Client: How does an antibody grip a site where a run of acidic side chains sits beside basic ones, and every buried charge must be compensated for losing its water? My target is a bacterial YdhG-like domain-containing protein.

Target sequence: MTHDWRVDRLDRIRELIKEAEPDVVEENKWRKPSNPDGVPTFSLDGLICTLEMYQGKVKLTFARGASIDDPDKLFNASLQAGVRRAIDLREDDELDPEAFKDLIRAAVKANRGK

Starting antibody Fv: VH: DVQLQESGPGLVKPSQSLSLTCSVTGYSSTRGYSINWIRQFPGNKLEWMGYILYSGRTKYNPSLKNRVSITRDTSKNQFFLKLNSVTAEDTARYYCTRKKFEFQYWGQGTLVTVSA VL: DIVMTQSQKFMSTSVGDRVSITCKASQNIYDDVAWYQQKPGQSPKLLIYSASTRNTGVPDRFTGSGSGTDFTLTINNMKSEDLADYFCQQMNSFPYTFGAGTKLELK

Predicted starting complex, target first:
Amino acid sequence: MTHDWRVDRLDRIRELIKEAEPDVVEENKWRKPSNPDGVPTFSLDGLICTLEMYQGKVKLTFARGASIDDPDKLFNASLQAGVRRAIDLREDDELDPEAFKDLIRAAVKANRGK
Amino acid sequence: DVQLQESGPGLVKPSQSLSLTCSVTGYSSTRGYSINWIRQFPGNKLEWMGYILYSGRTKYNPSLKNRVSITRDTSKNQFFLKLNSVTAEDTARYYCTRKKFEFQYWGQGTLVTVSA
Amino acid sequence: DIVMTQSQKFMSTSVGDRVSITCKASQNIYDDVAWYQQKPGQSPKLLIYSASTRNTGVPDRFTGSGSGTDFTLTINNMKSEDLADYFCQQMNSFPYTFGAGTKLELK
């Protein structure tokens, strides 16, 4: 009866990532006793981003976020980190599909130019 | 730059409906924002009333007991607040806000007085 | 609903002072707090989000701190232009709720 909006958001993010970069690989990594299922990760020629579900939000962490262009200012967390950037989404935060797909493409480009 | 402007009648009689328009102008290449209505009562208390997402989904503050609706006309970039069955307790300054992650853009607000 | 309590309605201060405004949530809201400044005749202006992140253009003298239930907005080297009402807001759960505000006045 109760729907978990974070699951719906993950499914939408999967769709957008595949639309932007069809060869992206998803897998769960970094399993540990406190999180035996691991963290969903998305990779193509290196790590692109991870997705974590928290109470009240979903966090996308981009491994090379500091080195990719973000003209639509999707990054709103980890803004002082050296290399990573994050997108925190509450239930009422919707991603602009085209801006997000551009961000994914930029992340893949960064992986390829490392 | 994004600009929001509220408009509508400044005086409404009790038991009638309050109807306000939010006109949004400025550069709007960014999608994925929501429009929210927030009101400020005499004495400064702020109350979030509800939102309409870019997708068109709405959510309302339960305190308004289903008296509120938020709609839009995307062709005119206008958003509408309707509050039914008003009382003097609905006297407030009504703001529309654009939220992308945070409530960064606010209109100037419009004062609505509910009085016999 | 989550209640946001600003226990001080008024605070008297002087230019150059360090001022701290507190806000307490009725339950754990992690870091999901925003702070707003409102001057007479103006709409609220976002200062701080996620408890400690300054919004673009906000001077460094404004800092936010806290987590869980207890949050603080601090103004270092208070200036006359900082005389305003200050509101906290939680963004952890619907409905979003605000504190009642703290008015900063000259001593």
């Amino acid at each position: 009866m109760t729907h978990d909006w974070r699951v719906d958001r993950l499914d939408r993010i999967r769709e957008l990532i595949k639309e932007a970069e069809p060869d992206v690989v998803e897998e769960n990594k970094w399993r540990k006793p406190s999180n035996p299922d691991g963290v969903p990760t998305f990779s193509l020629d290196g790590l692109i981003c991870t997705l974590e579900m928290y109470q009240g939000k979903v966090k996308l962490t981009f491994a090379r976020g500091a080195s990719i262009d973000d003209p639509d200012k999707l990054f709103n967390a980890s803004l002082q980190a050296g290399v990573r950037r994050a997108i925190d989404l509450r239930e009422d935060d919707e991603l602009d599909p085209e801006a997000f797909k551009d961000l994914i493409r930029a992340a893949v480009k960064a992986n390829r130019g490392k | 730059d994004v600009q929001l402007q509220e408009s509508g009648p400044g005086l409404v009689k009790p038991s009638q409906s309050l109807s306000l328009t939010c006109s949004v102008t400025g550069y709007s290449s960014t999608r994925g924002y929501s429009i929210n209505w927030i009101r400020q009562f005499p004495g400064n208390k702020l109350e979030w009333m509800g939102y309409i997402l870019y997708s068109g989904r709405t959510k309302y503050n339960p305190s308004l007991k289903n008296r509120v609706s938020i709609t839009r006309d995307t062709s005119k970039n206008q958003f509408f607040l309707k509050l039914n069955s008003v009382t003097a307790e609905d006297t407030a300054r009504y703001y529309c806000t654009r939220k992308k992650f945070e409530f960064q853009y606010w209109g100037q607000g419009t004062l609505v007085t509910v009085s016999a | 609903d989550i209640v946001m309590t600003q226990s001080q309605k008024f605070m008297s201060t002087s230019v150059g002072d360090r001022v701290s405004i507190t806000c307490k949530a009725s339950q754990n809201i992690y870091d999901d707090v925003a702070w707003y400044q409102q001057k007479p005749g103006q709409s609220p202006k976002l200062l701080i989000y996620s408890a400690s992140t300054r919004n673009t253009g906000v001077p460094d003298r404004f800092t936010g701190s806290g987590s869980g239930t207890d949050f603080t907005l601090t103004i270092n080297n208070m200036k006359s232009e900082d005389l305003a009402d200050y509101f906290c807001q939680q963004m952890n759960s619907f409905p979003y709720t605000f504190g009642a505000g703290t008015k900063l006045e000259l001593k």

Consultant: All structures and outcomes here are computed rather than measured, from an assessment of the modelled interface. H: and L: mark the antibody's heavy and light chains, each numbered sequentially; target residues have no prefix. The site centers on the loop from Arg90 to Asp96, with Tyr54 to Lys57 and Leu74 to Asn76 alongside. Each mutant is compared with the reference, the best design so far.

Client: What does H:Arg31→Leu + H:Glu102→Lys do?

Consultant: It is predicted to bind far worse, and no reliable pose emerges. In the reference, H:Arg31 in CDR-H1 rests against Asp96, and H:Glu102 in CDR-H3 forms a salt bridge with Arg90. Removing one complementary charge and reversing another could each be costly.

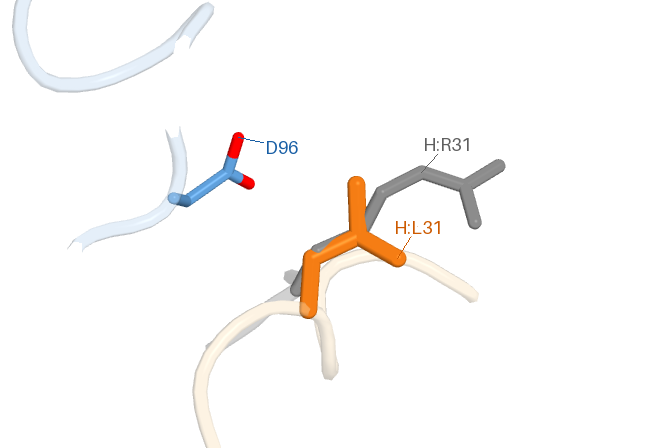
H:Arg31→Leu near Asp96, overlaid on the earlier pose, with the old side chain gray, the new one orange and target residues blue. The close-ups each come from a single predicted structure, whose polar contacts are dashed; the text goes by what most predictions agree on, which may be fewer bonds.

Client: And L:Tyr96→Arg?

Consultant: Predicted affinity is higher, so this becomes the reference. The CDR-L3 tyrosine packs against Asp92 and hydrogen-bonds to it; arginine makes a salt bridge instead, probably a better match for the carboxylate. L:Asp32 also gains a salt bridge with Arg90.

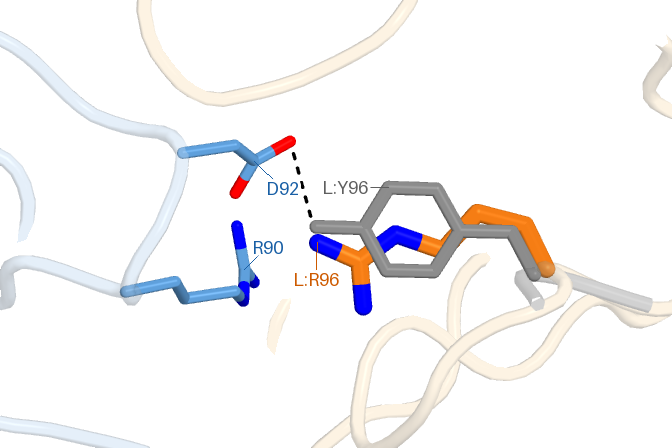
L:Tyr96→Arg with Arg90 and Asp92.

Client: How about H:Lys100→Leu + L:Tyr30→Glu?

Consultant: The calculation sees little difference, and the reference stays. Leucine gives up the CDR-H3 lysine's hydrogen bond to the Asp72 backbone. In CDR-L1, glutamate trades tyrosine's hydrogen bond to Gln55 for one to that residue's backbone, and adds packing on Tyr54. The changes may offset each other, or both may be minor.

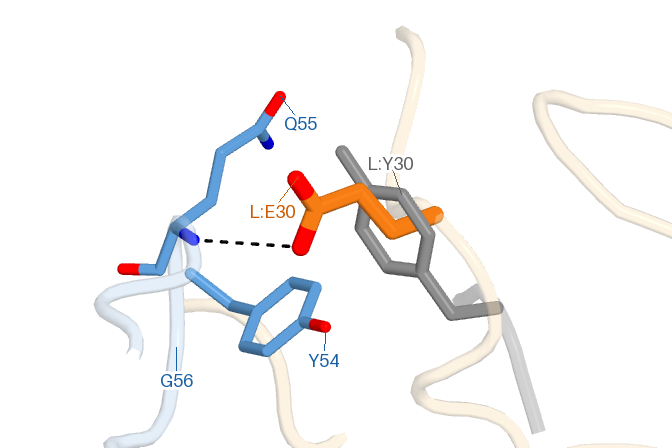
L:Tyr30→Glu beside Tyr54, Gln55 and Gly56.

Client: What happens with H:Arg31→Pro + L:Asp32→Phe?

Consultant: The pair is strongly disfavored by the calculation, which finds no dependable pose. In this reference, H:Arg31 pairs with Asp96 and L:Asp32, in CDR-L1, with Arg90. Neither replacement can form a salt bridge, and proline may also distort its loop.

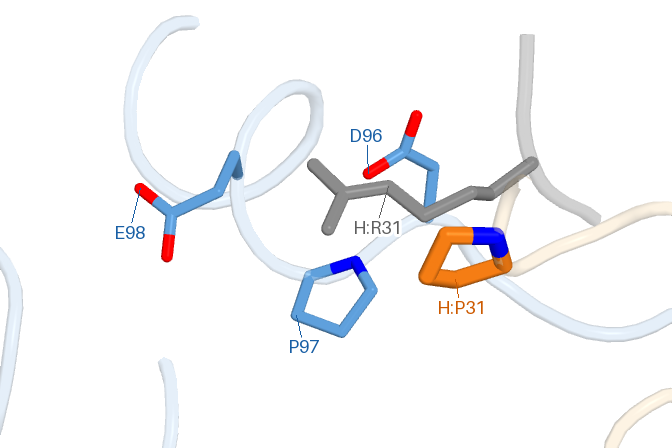
H:Arg31→Pro near Asp96, Pro97 and Glu98.

Client: What about H:Gly32→Lys + H:Phe101→Met?

Consultant: That is expected to hurt badly. The CDR-H1 lysine only grazes Glu94, as glycine does. In CDR-H3, phenylalanine packs against Leu74, Asn76 and Asp93, whereas methionine retains only Asn76. Losing the broad ring is a plausible cause, though the lysine may contribute.

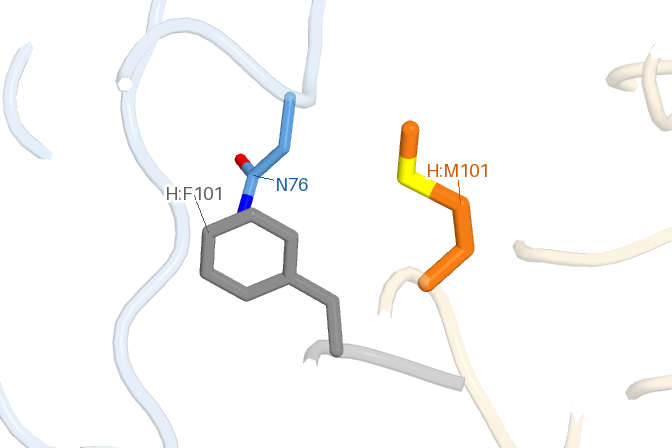
H:Phe101→Met at Asn76, with the old binder overlaid on the new pose.

Client: And H:Leu53→Phe?

Consultant: Predicted affinity is lower. Both side chains pack against Asp92 and Glu94, but the CDR-H2 neighbors H:Tyr54 and H:Ser55 lose their hydrogen bonds to Glu94. The ring probably fits this space less well and shifts the loop.

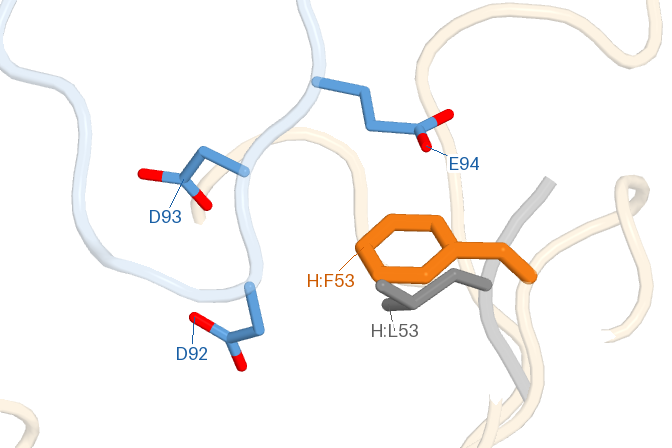
H:Leu53→Phe beside Asp92, Asp93 and Glu94.

Client: How does H:Phe103→Lys + L:Tyr30→Glu fare?

Consultant: It is predicted to bind better, and both substitutions enter the reference. L:Glu30 again packs on Tyr54 and Gln55 and bonds to the Gln55 backbone. Neither residue at H:103, in CDR-H3, makes steady target contact, so any effect there is presumably indirect. Elsewhere, H:Lys59 gains a salt bridge with Glu91, and H:Lys99 no longer sits close to the like-charged Arg90. Neither substitution appears alone, so the credit cannot be assigned.

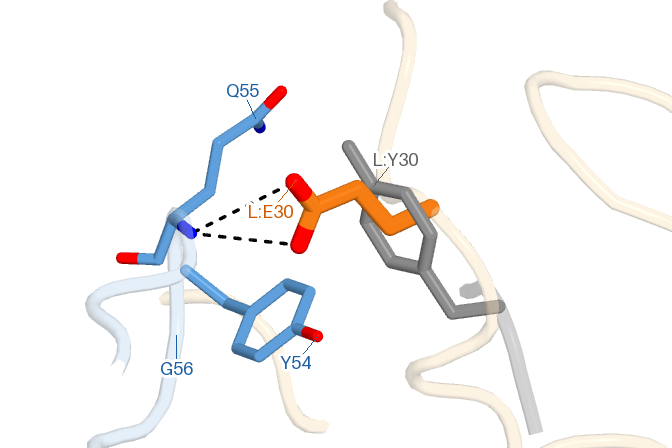
L:Tyr30→Glu with Tyr54, Gln55 and Gly56.

Client: What does L:Asp32→Gln do?

Consultant: It is computed to be highly unfavorable. Aspartate packs against Arg90 and forms a salt bridge with it. Glutamine hydrogen-bonds to Arg90 and the Gln55 backbone and touches Gly56, while L:Glu30 loses its own bond to that backbone. Neutral hydrogen bonds apparently cannot replace the charge pair.

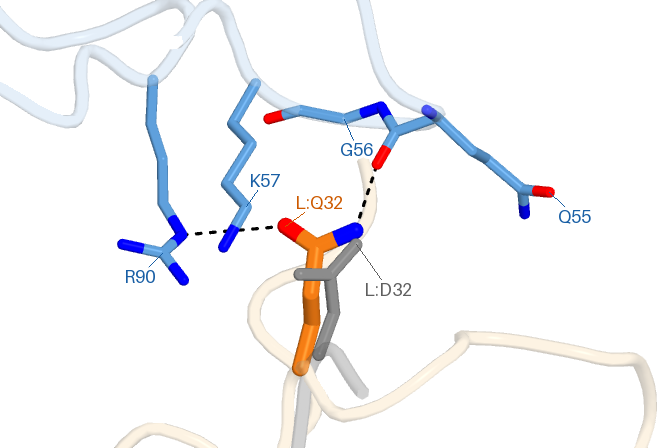
L:Asp32→Gln among Gln55, Gly56, Lys57 and Arg90.

Client: And H:Phe101→Arg + L:Arg96→Lys?

Consultant: Predicted affinity is much lower. L:Lys96 keeps the salt bridge with Asp92. H:Arg101 hydrogen-bonds to Asn76 and the backbones of Leu74 and Asp88, but lacks the ring's packing on Leu74 and Asp93 and the backbone bond to Asp93. That suggests packing matters more here than added polar contacts, although the lysine may share the blame.

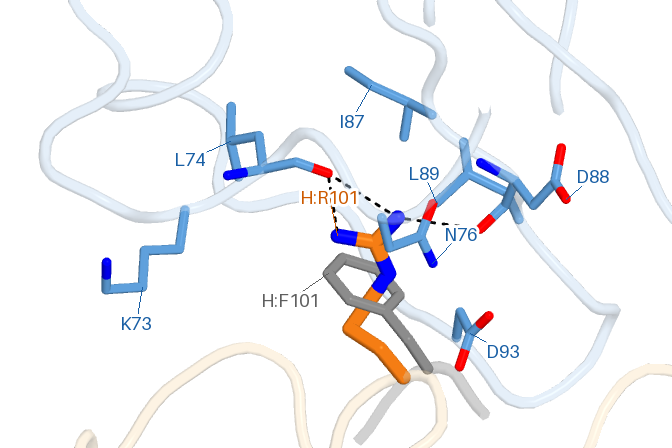
H:Phe101→Arg near Leu74, Asn76, Asp88 and Asp93.

Client: How about H:Glu102→Phe + L:Asp32→Leu?

Consultant: This is predicted to bind far worse, with no trustworthy pose. Both original carboxylates form salt bridges with Arg90. Hydrophobic replacements would leave its positive charge without either partner, a likely reason.

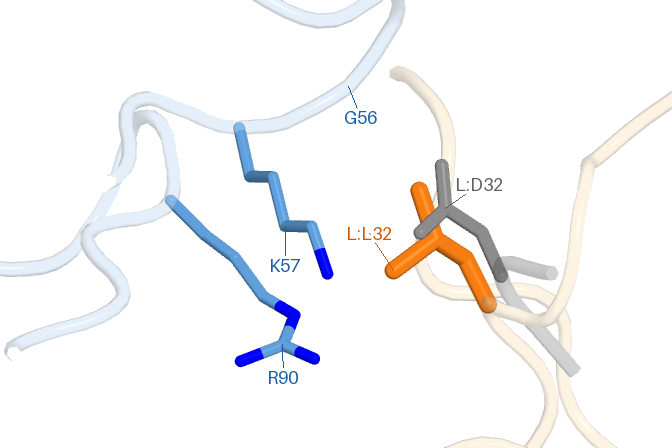
L:Asp32→Leu near Gly56, Lys57 and Arg90.

Client: What about H:Lys99→Tyr + L:Arg96→Asn?

Consultant: The calculation strongly disfavors it and cannot place the antibody with confidence. H:Lys99 in CDR-H3 bridges to Asp92 and Asp93, and L:Arg96 to Asp92. Both replacements are neutral, so Asp92 would lose both its positive partners.

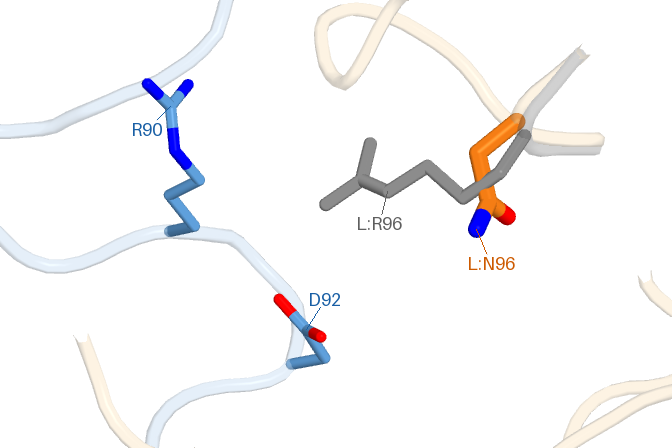
L:Arg96→Asn with Arg90 and Asp92, overlaid on the earlier pose.

Client: And H:Tyr54→Asp + L:Glu30→Ala?

Consultant: The combination is expected to hurt. H:Asp54 keeps the backbone hydrogen bond to Glu94 but brings a negative charge close to it. L:Ala30 loses the contacts with Tyr54 and Gln55. Repulsion, lost packing or both could be responsible.

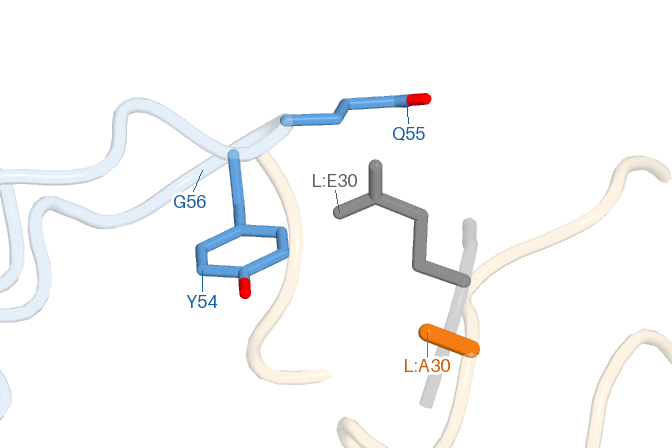
L:Glu30→Ala beside Tyr54, Gln55 and Gly56.

Client: What happens with H:Lys99→Ile?

Consultant: Predicted affinity is far lower. Isoleucine only brushes Asp92 and Asp93, where lysine forms salt bridges with both. H:Phe101 also moves off Asp93 toward Ile87, Leu89 and Leu95. As a lone substitution, this points to the value of lysine's charge and reach.

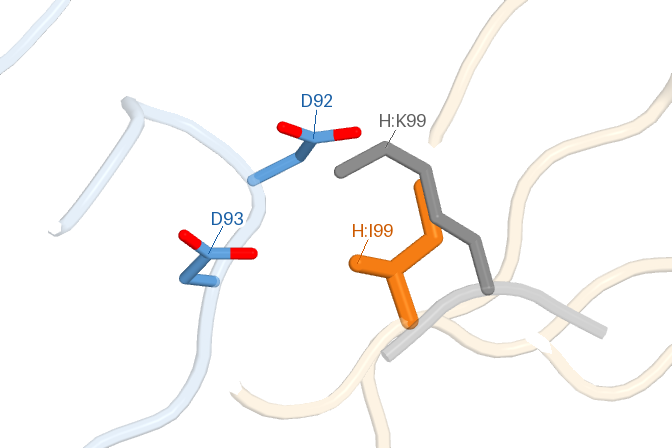
H:Lys99→Ile with Asp92 and Asp93.

Client: And H:Lys99→Phe + L:Glu30→His?

Consultant: These are computed to be very unfavorable together, and the pose is unresolved. Phenylalanine cannot supply lysine's salt bridges to Asp92 and Asp93, consistent with the other neutral replacements there. Histidine's effect on the Tyr54 and Gln55 contacts remains unknown.

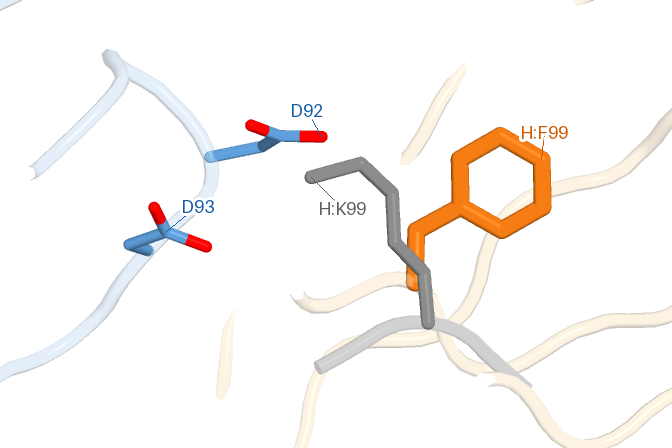
H:Lys99→Phe near Asp92 and Asp93.

Client: How does H:Leu53→Ile + L:Asn28→Gln fare?

Consultant: It is predicted to bind worse. H:Ile53 still packs on Asp92 and Glu94, and L:Gln28 in CDR-L1 keeps the backbone hydrogen bond to Gln55. H:Phe101 loses Leu74, but new hydrogen bonds form elsewhere, so the contacts offer no clear explanation.

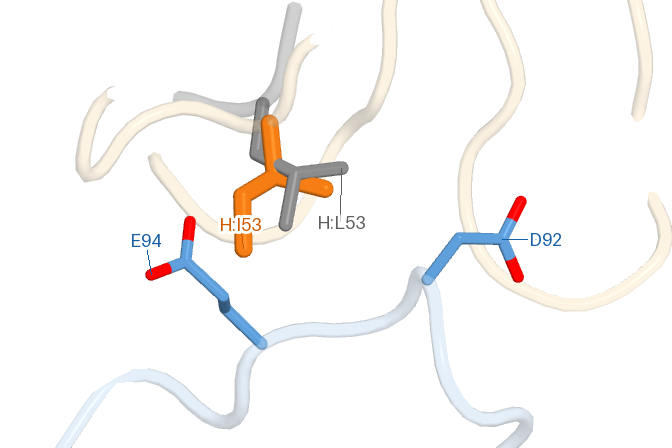
H:Leu53→Ile with Asp92 and Glu94.

Client: What does L:Asn92→Tyr do?

Consultant: It is expected to hurt considerably. The CDR-L3 asparagine lies at the fringe of Gln55 and Gly56. Tyrosine packs against Gln55, but L:Asn28 loses its backbone bond there and H:Glu102 its packing on Arg90. The bulkier side chain may disturb how the antibody sits.

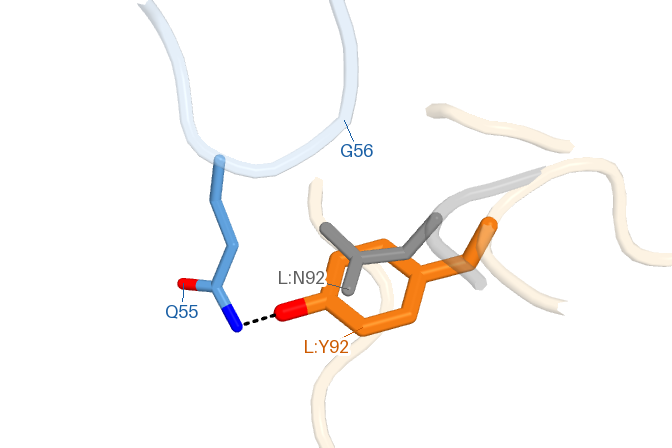
L:Asn92→Tyr beside Gln55 and Gly56.

Client: And H:Gly32→Val + L:Asn92→Tyr?

Consultant: Predicted affinity is again much lower. Valine packs on Glu94 and Asp96, where glycine makes scant contact, and tyrosine both packs on and hydrogen-bonds to Gln55. Yet H:Glu102 again loses its Arg90 packing, and H:Phe101 its backbone bond to Asp93. The added contacts do not appear to offset the tyrosine's cost.

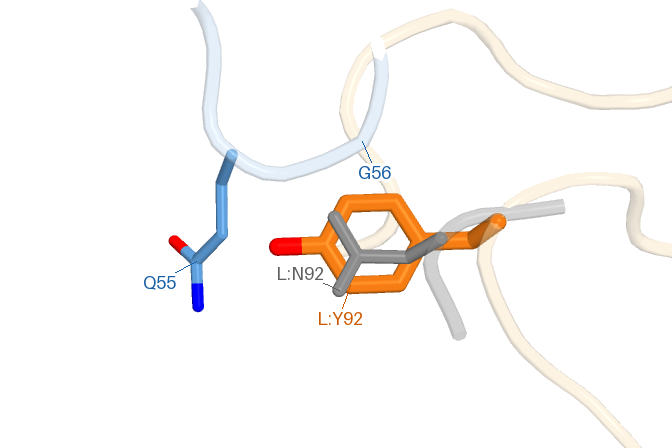
L:Asn92→Tyr with Gln55 and Gly56.

Client: Which design comes out best overall?

Consultant: The one carrying H:Phe103→Lys + L:Tyr30→Glu + L:Tyr96→Arg. It is predicted to bind far better than the starting antibody, with a confidently modelled interface.

Final sequence: VH: DVQLQESGPGLVKPSQSLSLTCSVTGYSSTRGYSINWIRQFPGNKLEWMGYILYSGRTKYNPSLKNRVSITRDTSKNQFFLKLNSVTAEDTARYYCTRKKFEKQYWGQGTLVTVSA VL: DIVMTQSQKFMSTSVGDRVSITCKASQNIEDDVAWYQQKPGQSPKLLIYSASTRNTGVPDRFTGSGSGTDFTLTINNMKSEDLADYFCQQMNSFPRTFGAGTKLELK

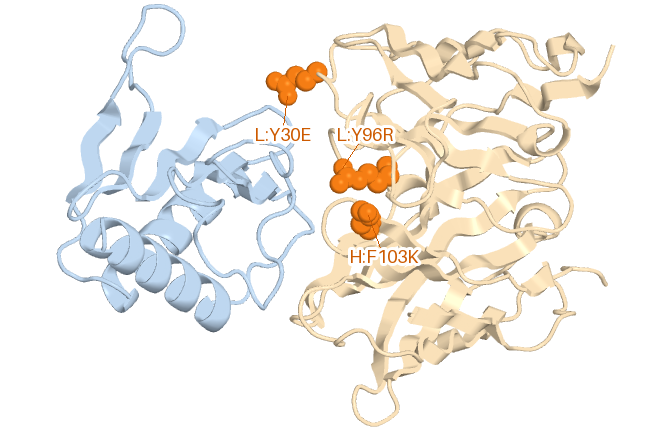
The whole final complex, with the target pale blue, the binder pale orange and side chains that differ from the start as orange spheres.

Client: So what does this target want from a binder?

Consultant: Above all, the predictions favor matching charges locally. Asp92 and Asp93 want long, positive side chains: H:Lys99 serves both, and L:Arg96 adds a partner for Asp92. Arg90 wants carboxylates, supplied by L:Asp32 and H:Glu102. Single substitutions support the choices at H:99, L:96 and L:32; the case for H:102 rests on pairs. Further salt bridges join H:Arg31 to Asp96, H:Lys59 to Glu91 and L:Asp31 to Lys57.

Around those charges, the predictions favor close fit: an aromatic ring at H:101 against Leu74, Asn76 and Asp93, and leucine at H:53, with the neighboring loop hydrogen-bonded to Glu94. L:Glu30 and H:Lys103 are favored together, though their separate worth is unknown.

The calculations argue against neutralizing the partners of Arg90, Asp92 or Asp93, and against a bulky ring at H:53 or L:92. More tentatively, they discourage an acid beside Glu94 or a larger residue at H:32. Extra contacts are a poor trade when they disturb the central charge pairs and the packing around them.